# An antibody Fv against an archaeal ArsR family regulator

We begin with an antibody Fv that sits across helices, strands and loops of an archaeal ArsR family transcriptional regulator, using both its heavy chain (HC) and its light chain (LC).

The starting design: VH: EVQLVQSGAEVKKPGSSVKVSCKASGYTFRAYGISWVRQAPGQGLEWMGVIARVFGITNYAQKFQGRVTITADESTSTAYMELSSLRSEDTAVYYCARDPDFDYPGPDYWGQGTLVTVSS VL: NFMLTQPHSVSESPGKTVTISCTRSSGDIRFGGVQWYQQRPGSAPTTVIYEDDKRPSGVPDRFSGSIDSSSNSASLTISGLKTEDEADYYCQSFEIKEIIYVFGGGTKLTVL

The target: MAKTLTEPDAERFVIELLRMRGPMTTREIEEIAQKEGKRCPDETVLFLTKLRSKGIIKGEISEERRGWVWSI

Predicted structure:
């Protein structure tokens, strides 16, 4: 069963993941979290959008990736 | 189980407006978009527009620009499509459909459809 | 914007295989992606293929999808045809930069 991260832990997890792997889609971030037994404190896309609104990460639509791509 | 339940059939006069509702259940409503698609009798599917509030997006097909308004109420998990200045050629079944978060864009679950008949 | 062109109708006998094409007029079909919908008379459409070649749960594996980048087209292939497969089939693709969804004109499949 995946454990829901606290908001600070989830923020750190996302930042570290994007720093190490570069730009990622919502699905890619969610898949890695699930493989590590972790879950964002809300739906993954909603949490990522919250981080974007705080200026912590960037998000933009990518034609090649067929969706939103998140980055530092 | 994802469900989209639409409001009932309507008969309208030319020049009037119609507002169709689409109540969603079985998923986190605010995390997904809603597309509206219509189908005139004997015709194919025609996309009208999408609302994806998670990204602050509302967009309409050019054909309906200026006549259609798509909205959503998160407190009731209900989306709405309003089409104004109705004409006889707007007679169609109107569908709402859930739209994933743009990682694989396109409707995945559909409402049952709402027949709107425009006649004098 | 772009158009998706499908044959108006196709027919084939039970147990045989049919392929329904979907050609995108402009923009790379690989970047927009393709969904396929089945619509039986009087019913709402249902998804039989998403993300080019993936099947939703409950869709039999005799339904398959593919992309041909050289012809800028997609195909829905139905093997082992059954009379219950008789329906209209629509492809759909996406223009992500403009947030535009386009459906093909639909193909009526008859199983004789």
């Amino acid at each position: 069963m995946a454990k829901t991260l606290t908001e600070p832990d989830a923020e750190r997890f996302v930042i570290e993941l994007l720093r190490m792997r570069g730009p990622m889609t919502t699905r890619e971030i969610e898949e890695i979290a699930q493989k590590e037994g972790k879950r964002c404190p809300d739906e993954t896309v909603l949490f990522l959008t919250k981080l974007r609104s705080k200026g912590i990460i960037k998000g933009e639509i990518s034609e090649e990736r067929r969706g939103w791509v998140w980055s530092i | 189980e994802v469900q989209l339940v639409q409001s009932g059939a309507e008969v309208k006069k030319p020049g009037s407006s119609v507002k169709v509702s689409c109540k969603a259940s079985g998923y986190t409503f605010r995390a997904y978009g809603i597309s509206w698609v219509r189908q005139a009798p004997g015709q194919g599917l025609e996309w009208m527009g999408v609302i994806a509030r998670v990204f602050g997006i509302t967009n309409y097909a050019q054909k309906f620009q200026g006549r259609v308004t798509i909205t959503a109420d998160e407190s009731t998990s209900t989306a709405y499509m309003e089409l104004s200045s109705l004409r006889s050629e707007d007679t169609a079944v109107y569908y709402c459909a859930r739209d994933p978060d743009f990682d694989y864009p396109g409707p995945d679950y559909w409402g049952q459809g709402t027949l709107v008949t425009v006649s004098s | 914007n772009f158009m998706l062109t499908q044959p108006h109708s196709v027919s084939e006998s039970p147990g045989k295989t049919v392929t329904i094409s979907c050609t995108r007029s402009s923009g790379d079909i690989r970047f927009g992606g393709v969904q396929w919908y089945q619509q039986r008379p009087g019913s709402a459409p249902t998804t039989v293929i998403y993300e080019d070649d993936k099947r939703p749960s409950g869709v039999p594996d005799r339904f398959s999808g593919s992309i041909d980048s050289s012809s800028n087209s997609a195909s829905l292939t139905i093997s082992g045809l059954k009379t219950e497969d008789e329906a209209d089939y629509y492809c759909q693709s996406f223009e992500i930069k403009e947030i535009i969804y386009v459906f093909g004109g639909g193909t009526k499949l008859t199983v004789l």

Every structure here is predicted, and every effect on binding is computed from those models rather than measured. Numbering is sequential along each chain; binder residues carry HC or LC, and the rest belong to the target.

The first heavy-chain loop, CDR-H1, meets D42, E43 and L46, while CDR-H2 covers a hydrophobic patch formed by V45, L46, W68 and W70. CDR-H3 reaches R27, G67 and W68. The light chain lies along I61 to G67 and forms salt bridges with R27, E63 and R66. We compare each mutant with the parent sequence, meaning the best design so far.

## LC E95Y

LC E95, in CDR-L3, holds its negative charge close to that of E63. With tyrosine in its place, expected affinity stays about the same, and so we keep the parent sequence. The tyrosine only grazes E63, and LC I96 loses its contact with G67. Perhaps the repulsion costs little, or the lost packing offsets its relief.

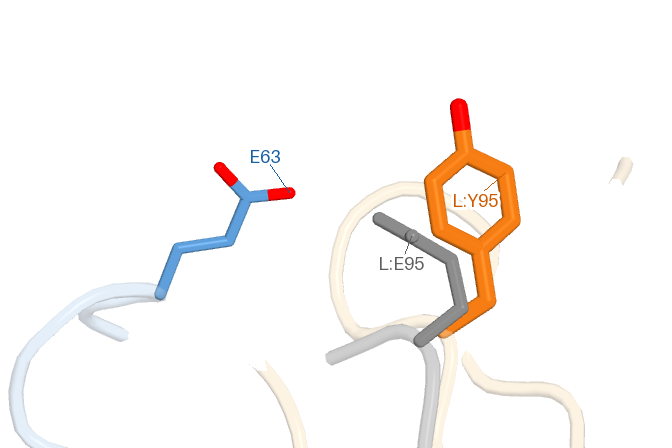
LC E95Y beside E63, with the old side chain in gray, the new one in orange and the target in blue. The close-ups each come from a single predicted structure, whose polar contacts are dashed; the text goes by what most predictions agree on, which may be fewer bonds.

## HC T28L and F55G, LC I29L and R30H

Now four substitutions come together. HC T28 hydrogen-bonds to E43, HC F55 rests on V45, W68 and W70, LC I29 brushes R66, and LC R30 makes a backbone hydrogen bond to that arginine.

The mutant is expected to reduce affinity and is set aside. It has no reliable modelled placement. Losing the HC F55 ring is a plausible cause, though we cannot separate it from the other changes.

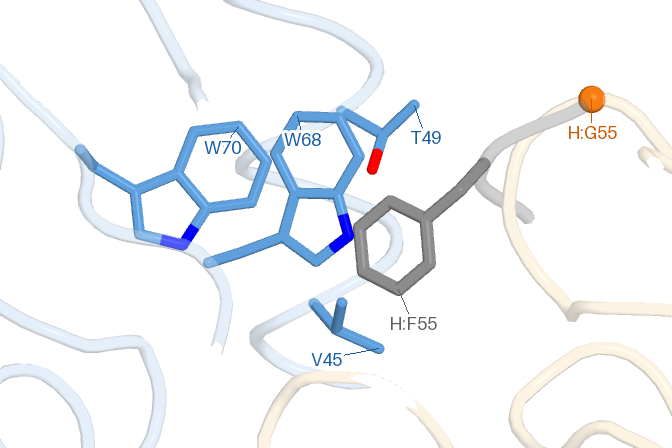
HC F55G near V45, T49, W68 and W70, with the mutant overlaid on the parent's pose.

## HC R30I, D103S and Y104D, LC D52W

HC R30 forms a salt bridge with D42 and touches L46. HC D103 hydrogen-bonds to the backbone of R27, HC Y104 lies against R27, and LC D52 pairs with R66.

Here we expect a large reduction in affinity, and the parent sequence stands. The complex cannot be modelled with confidence, but removing the charged partners of two salt bridges may well contribute.

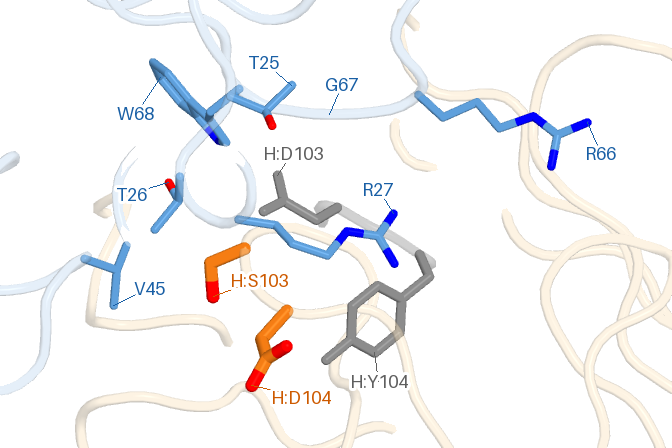
HC D103S and Y104D overlaid on the parent's pose, near T26, R27, R66 and W68.

## HC A31G, I57L and Y104V, LC I99M

HC A31 nestles against E43 and L46, and HC Y104 against R27. HC I57 and LC I99 only skim W68 and I61, respectively.

Together these substitutions are expected to reduce affinity, so none is kept. The pose is uncertain; one reading is that shrinking HC A31 and HC Y104 takes away useful packing.

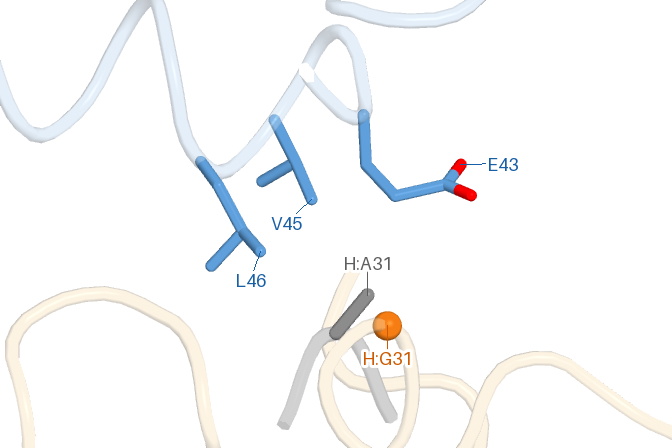
HC A31G with E43, V45 and L46.

## HC A31R

Take that same alanine, against E43 and L46, and make it arginine. Predicted affinity hardly moves, and the alanine stays. HC R31 gains a salt bridge with E43 and touches V45, but no longer L46. This looks like an even trade, and a reminder that charged groups must give up some water to pair.

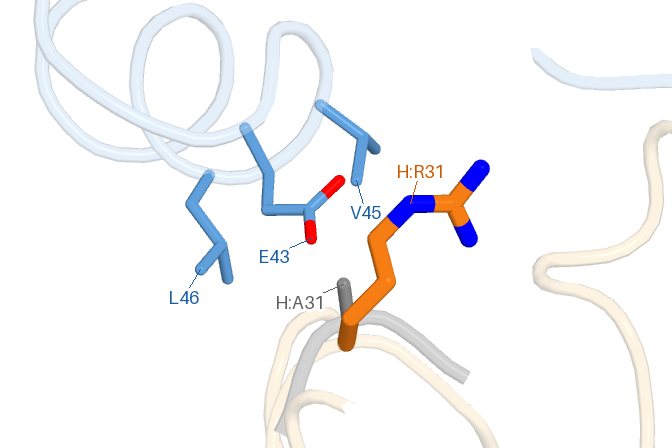
HC A31R alongside E43, V45 and L46.

## HC V54L and D103E, LC D52L and E95L

HC V54 covers V45 and L46, and HC D103 bonds to the R27 backbone. LC D52 pairs with R66, while LC E95 sits near the like-charged E63.

This combination is expected to reduce affinity sharply, and it is dropped. Without a trustworthy pose we can only suggest a cause, such as losing the LC D52 charge opposite R66.

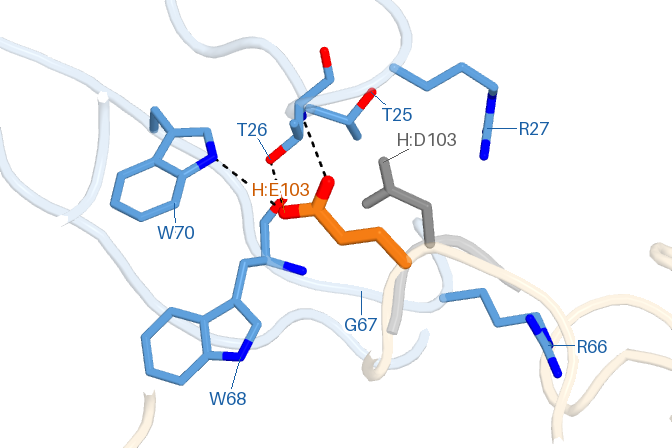
HC D103E among T26, R27, R66, G67 and W68.

## HC D101N

HC D101, in CDR-H3, makes only glancing contact with T26, V45 and W68. Asparagine keeps its shape and removes its charge.

The substitution is expected to enhance affinity, and this mutant becomes the parent sequence. HC N101 still just brushes V45 and W68, so the contacts do not explain the gain. Possibly a neutral amide is easier to shield from water beside these hydrophobic residues than a carboxylate is.

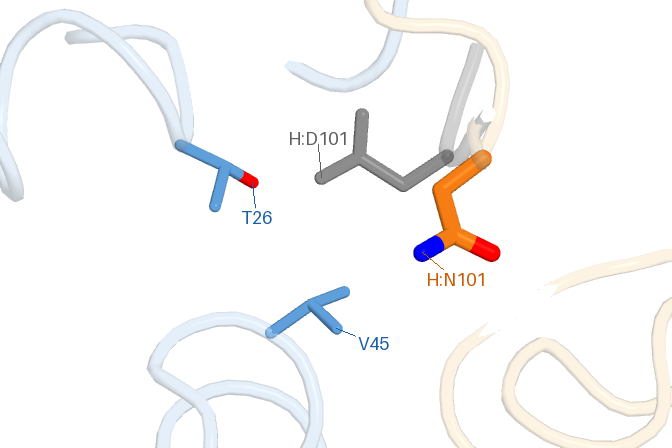
HC D101N with T26 and V45.

## HC R30S, V54I, F55R and Y104I

HC R30 pairs with D42 and touches L46, HC V54 meets V45 and L46, and HC Y104 leans on R27. In this parent sequence, HC F55 spans V45, T49, W68 and W70.

A steep reduction in affinity is expected, so we leave the mutant behind. No dependable pose emerges. Putting a charge on the hydrophobic patch and giving up the D42 salt bridge are both likely liabilities.

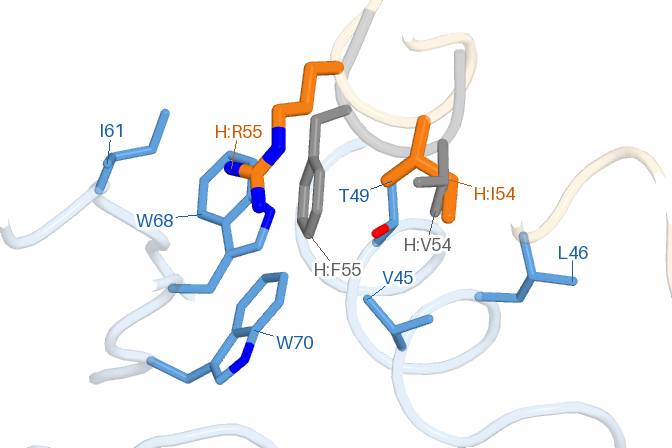
HC F55R and V54I near V45, L46, T49, W68 and W70.

## LC F31L

LC F31 lies against E63 and E64 in a target loop. Swapping it for leucine leaves expected affinity essentially unchanged, and the parent sequence holds. The leucine packs against E63 alone, which suggests that an aromatic ring is dispensable here.

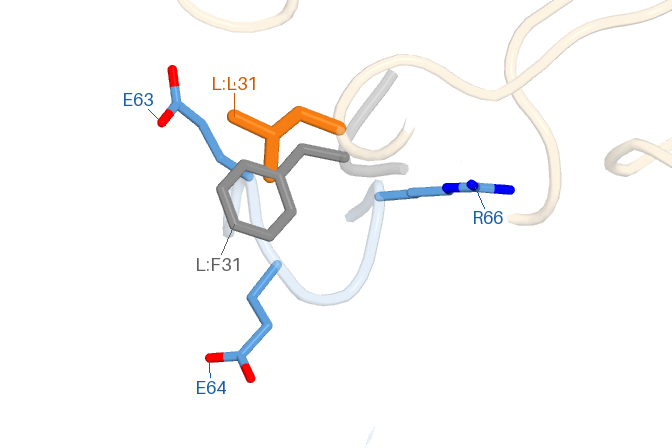
LC F31L beside E63, E64 and R66.

## LC I96R

LC I96 makes nonpolar contact with I61 and E63, and arginine brings a longer, positively charged side chain.

We expect this substitution to enhance affinity, and it joins HC D101N in the parent sequence. LC R96 makes a backbone hydrogen bond to E63 and lies against R66, despite their like charges. Elsewhere, LC K97 gains a backbone hydrogen bond to E63, and HC D103 gains a bond to the backbone of W68. These added bonds seem to outweigh any repulsion.

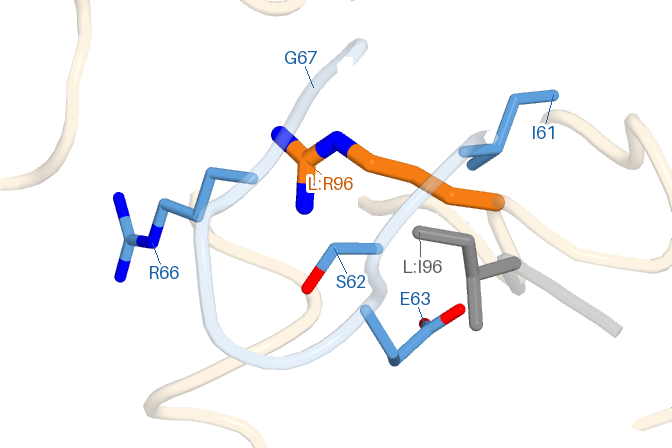
LC I96R with I61, S62, E63, R66 and G67.

## LC R96V

Now that arginine, bonded to E63 and resting on R66, becomes valine. The change is expected to reduce affinity, so arginine remains. Valine touches I61 and E63 much as isoleucine does, while LC K97 loses its backbone bond to E63 and HC I57 its packing against W68. Both branched hydrophobic residues fare worse than arginine, probably because they do not support the same hydrogen bonding around E63.

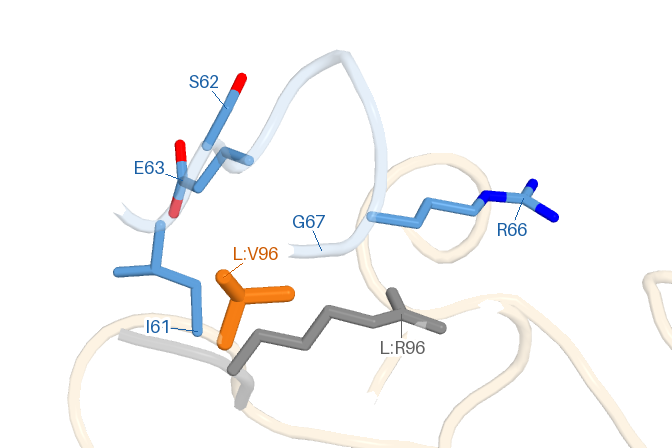
LC R96V with I61, S62, E63, R66 and G67.

## HC A31Y and N101D, LC R30N and E51D

HC A31 touches E43 and L46, and HC N101 now has a backbone hydrogen bond to W68. LC R30 has one to R66, and LC E51 pairs with R27.

Affinity is expected to be greatly reduced, and the mutant goes no further. HC Y31 retains only L46, HC T28 lets go of E43, and HC V54 leaves L46. HC D101 touches V45 but lacks the W68 bond. LC N30 keeps its backbone bond, and LC D51 pairs with both R27 and R66. The losses point toward the heavy chain, where a bulky ring and the restored charge may share the blame.

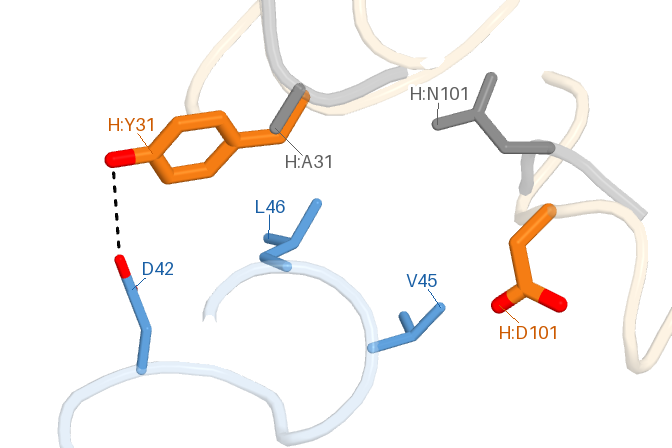
HC A31Y and N101D near D42, V45 and L46, with the parent overlaid on the mutant's pose.

## HC T28R

HC T28 both touches and hydrogen-bonds to E43. Arginine here makes no appreciable difference to predicted affinity, so threonine is retained. HC R28 forms a salt bridge with D42 and lies against E43 and L46, but the hydrogen bond is gone. Apparently one polar contact stands in for another.

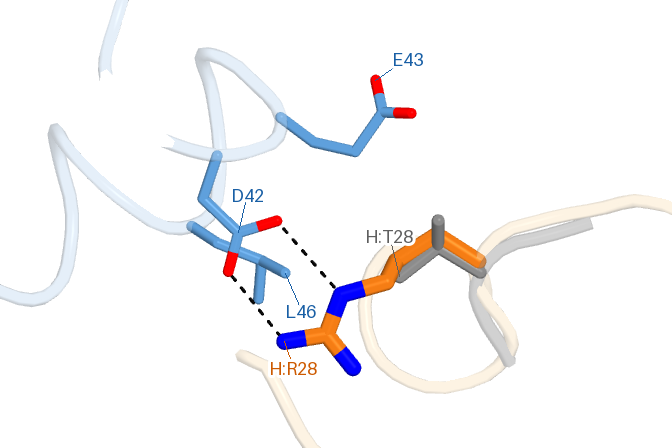
HC T28R beside D42, E43 and L46.

## HC F55T

HC F55 spreads its ring over V45, T49, W68 and W70, and here it alone changes, to threonine.

This is expected to reduce affinity severely, and phenylalanine stays. Threonine reaches only W68, presumably being too small to cover the patch. That also fits the earlier mutants carrying glycine or arginine here, although they contain other changes.

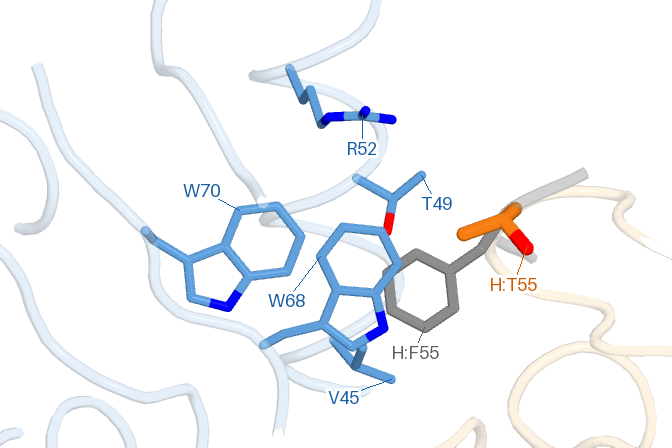
HC F55T with V45, T49, R52, W68 and W70.

## LC G33Q

LC G33 lies just within reach of R66, and glutamine adds a side chain where there is none.

The expected result is a large reduction in affinity, so we keep glycine. The glutamine packs against R66, HC D103 gains contact with W68, and HC Y104 hydrogen-bonds to the target's E30, while HC I57 comes away from W68. These contacts do not account for so large a loss. The loop may need glycine's small size or backbone freedom.

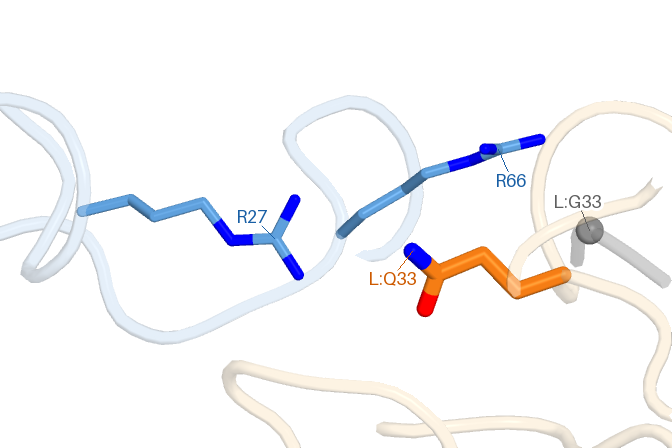
LC G33Q near R27 and R66.

## HC D103E and Y104F, LC F31L and E51D

HC D103 hydrogen-bonds to the W68 backbone, and HC Y104 rests on R27. LC F31 meets E63 and E64, and LC E51 forms a salt bridge with R27.

This set is expected to enhance affinity, and all four substitutions enter the parent sequence. The longer HC E103 keeps the hydrogen bond and adds packing against G67 and W68. HC F104 and LC L31 preserve their predecessors' contacts. LC D51 pairs with R66 instead of R27, and LC K54 no longer sits near the positive charge of R27. Closer packing and less repulsion may both help, but no single substitution can take the credit. Notice that HC D103E and LC E51D each also occur in a mutant that fares very poorly: a combination's outcome need not hold for its parts.

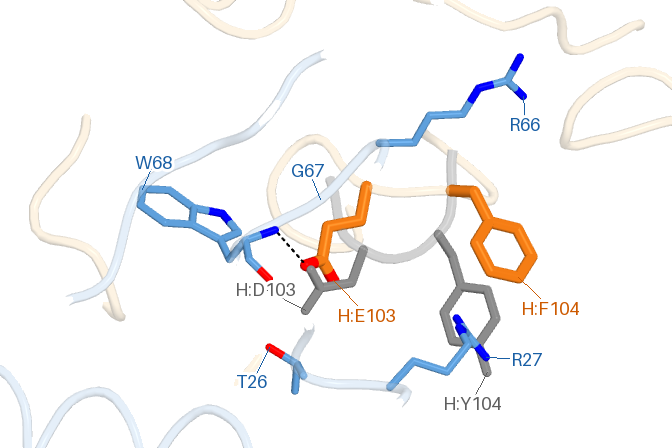
HC D103E and Y104F with T26, R27, R66, G67 and W68.

## What this target wants from a binder

The best design overall carries HC D101N, D103E and Y104F with LC F31L, E51D and I96R. Together they are expected to enhance affinity greatly over the start, and the interface is modelled with confidence.

Its sequence: VH: EVQLVQSGAEVKKPGSSVKVSCKASGYTFRAYGISWVRQAPGQGLEWMGVIARVFGITNYAQKFQGRVTITADESTSTAYMELSSLRSEDTAVYYCARDPNFEFPGPDYWGQGTLVTVSS VL: NFMLTQPHSVSESPGKTVTISCTRSSGDIRLGGVQWYQQRPGSAPTTVIYDDDKRPSGVPDRFSGSIDSSSNSASLTISGLKTEDEADYYCQSFERKEIIYVFGGGTKLTVL

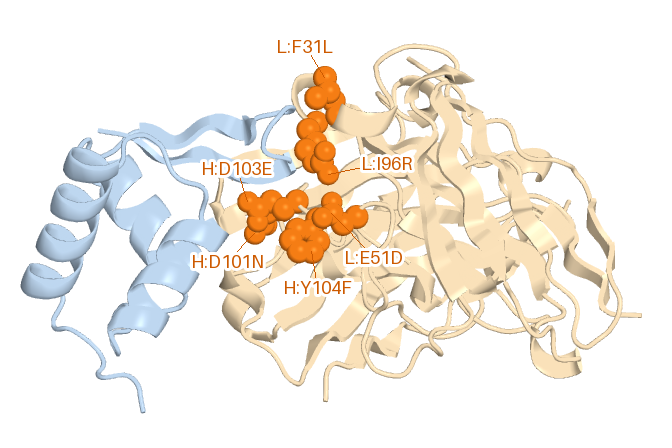
The whole final complex, with the target in pale blue, the binder in pale orange and side chains that differ from the start as orange spheres.

The predictions favor hydrophobic cover around V45, T49, W68 and W70, most clearly from the aromatic ring of HC F55, with HC V54, HC I57 and HC F102 alongside. Near W68 they prefer neutral asparagine to aspartate at HC 101, and beside E63 they prefer arginine to isoleucine or valine at LC 96.

As a group, they also favor glutamate at HC 103 reaching the W68 backbone, an aromatic ring at HC 104 against R27, and aspartates at LC 51 and LC 52 facing R66. HC T28, HC R30 and HC A31 hold the edge at D42 and E43, where an extra arginine brings no predicted benefit, and LC 31 accepts either leucine or phenylalanine.

The clearest things to avoid, on these predictions, are a small polar residue at HC 55 and a side chain such as glutamine in place of LC G33. Removing the charges of HC R30 or LC D52 also looks risky, though that evidence comes only from combined substitutions.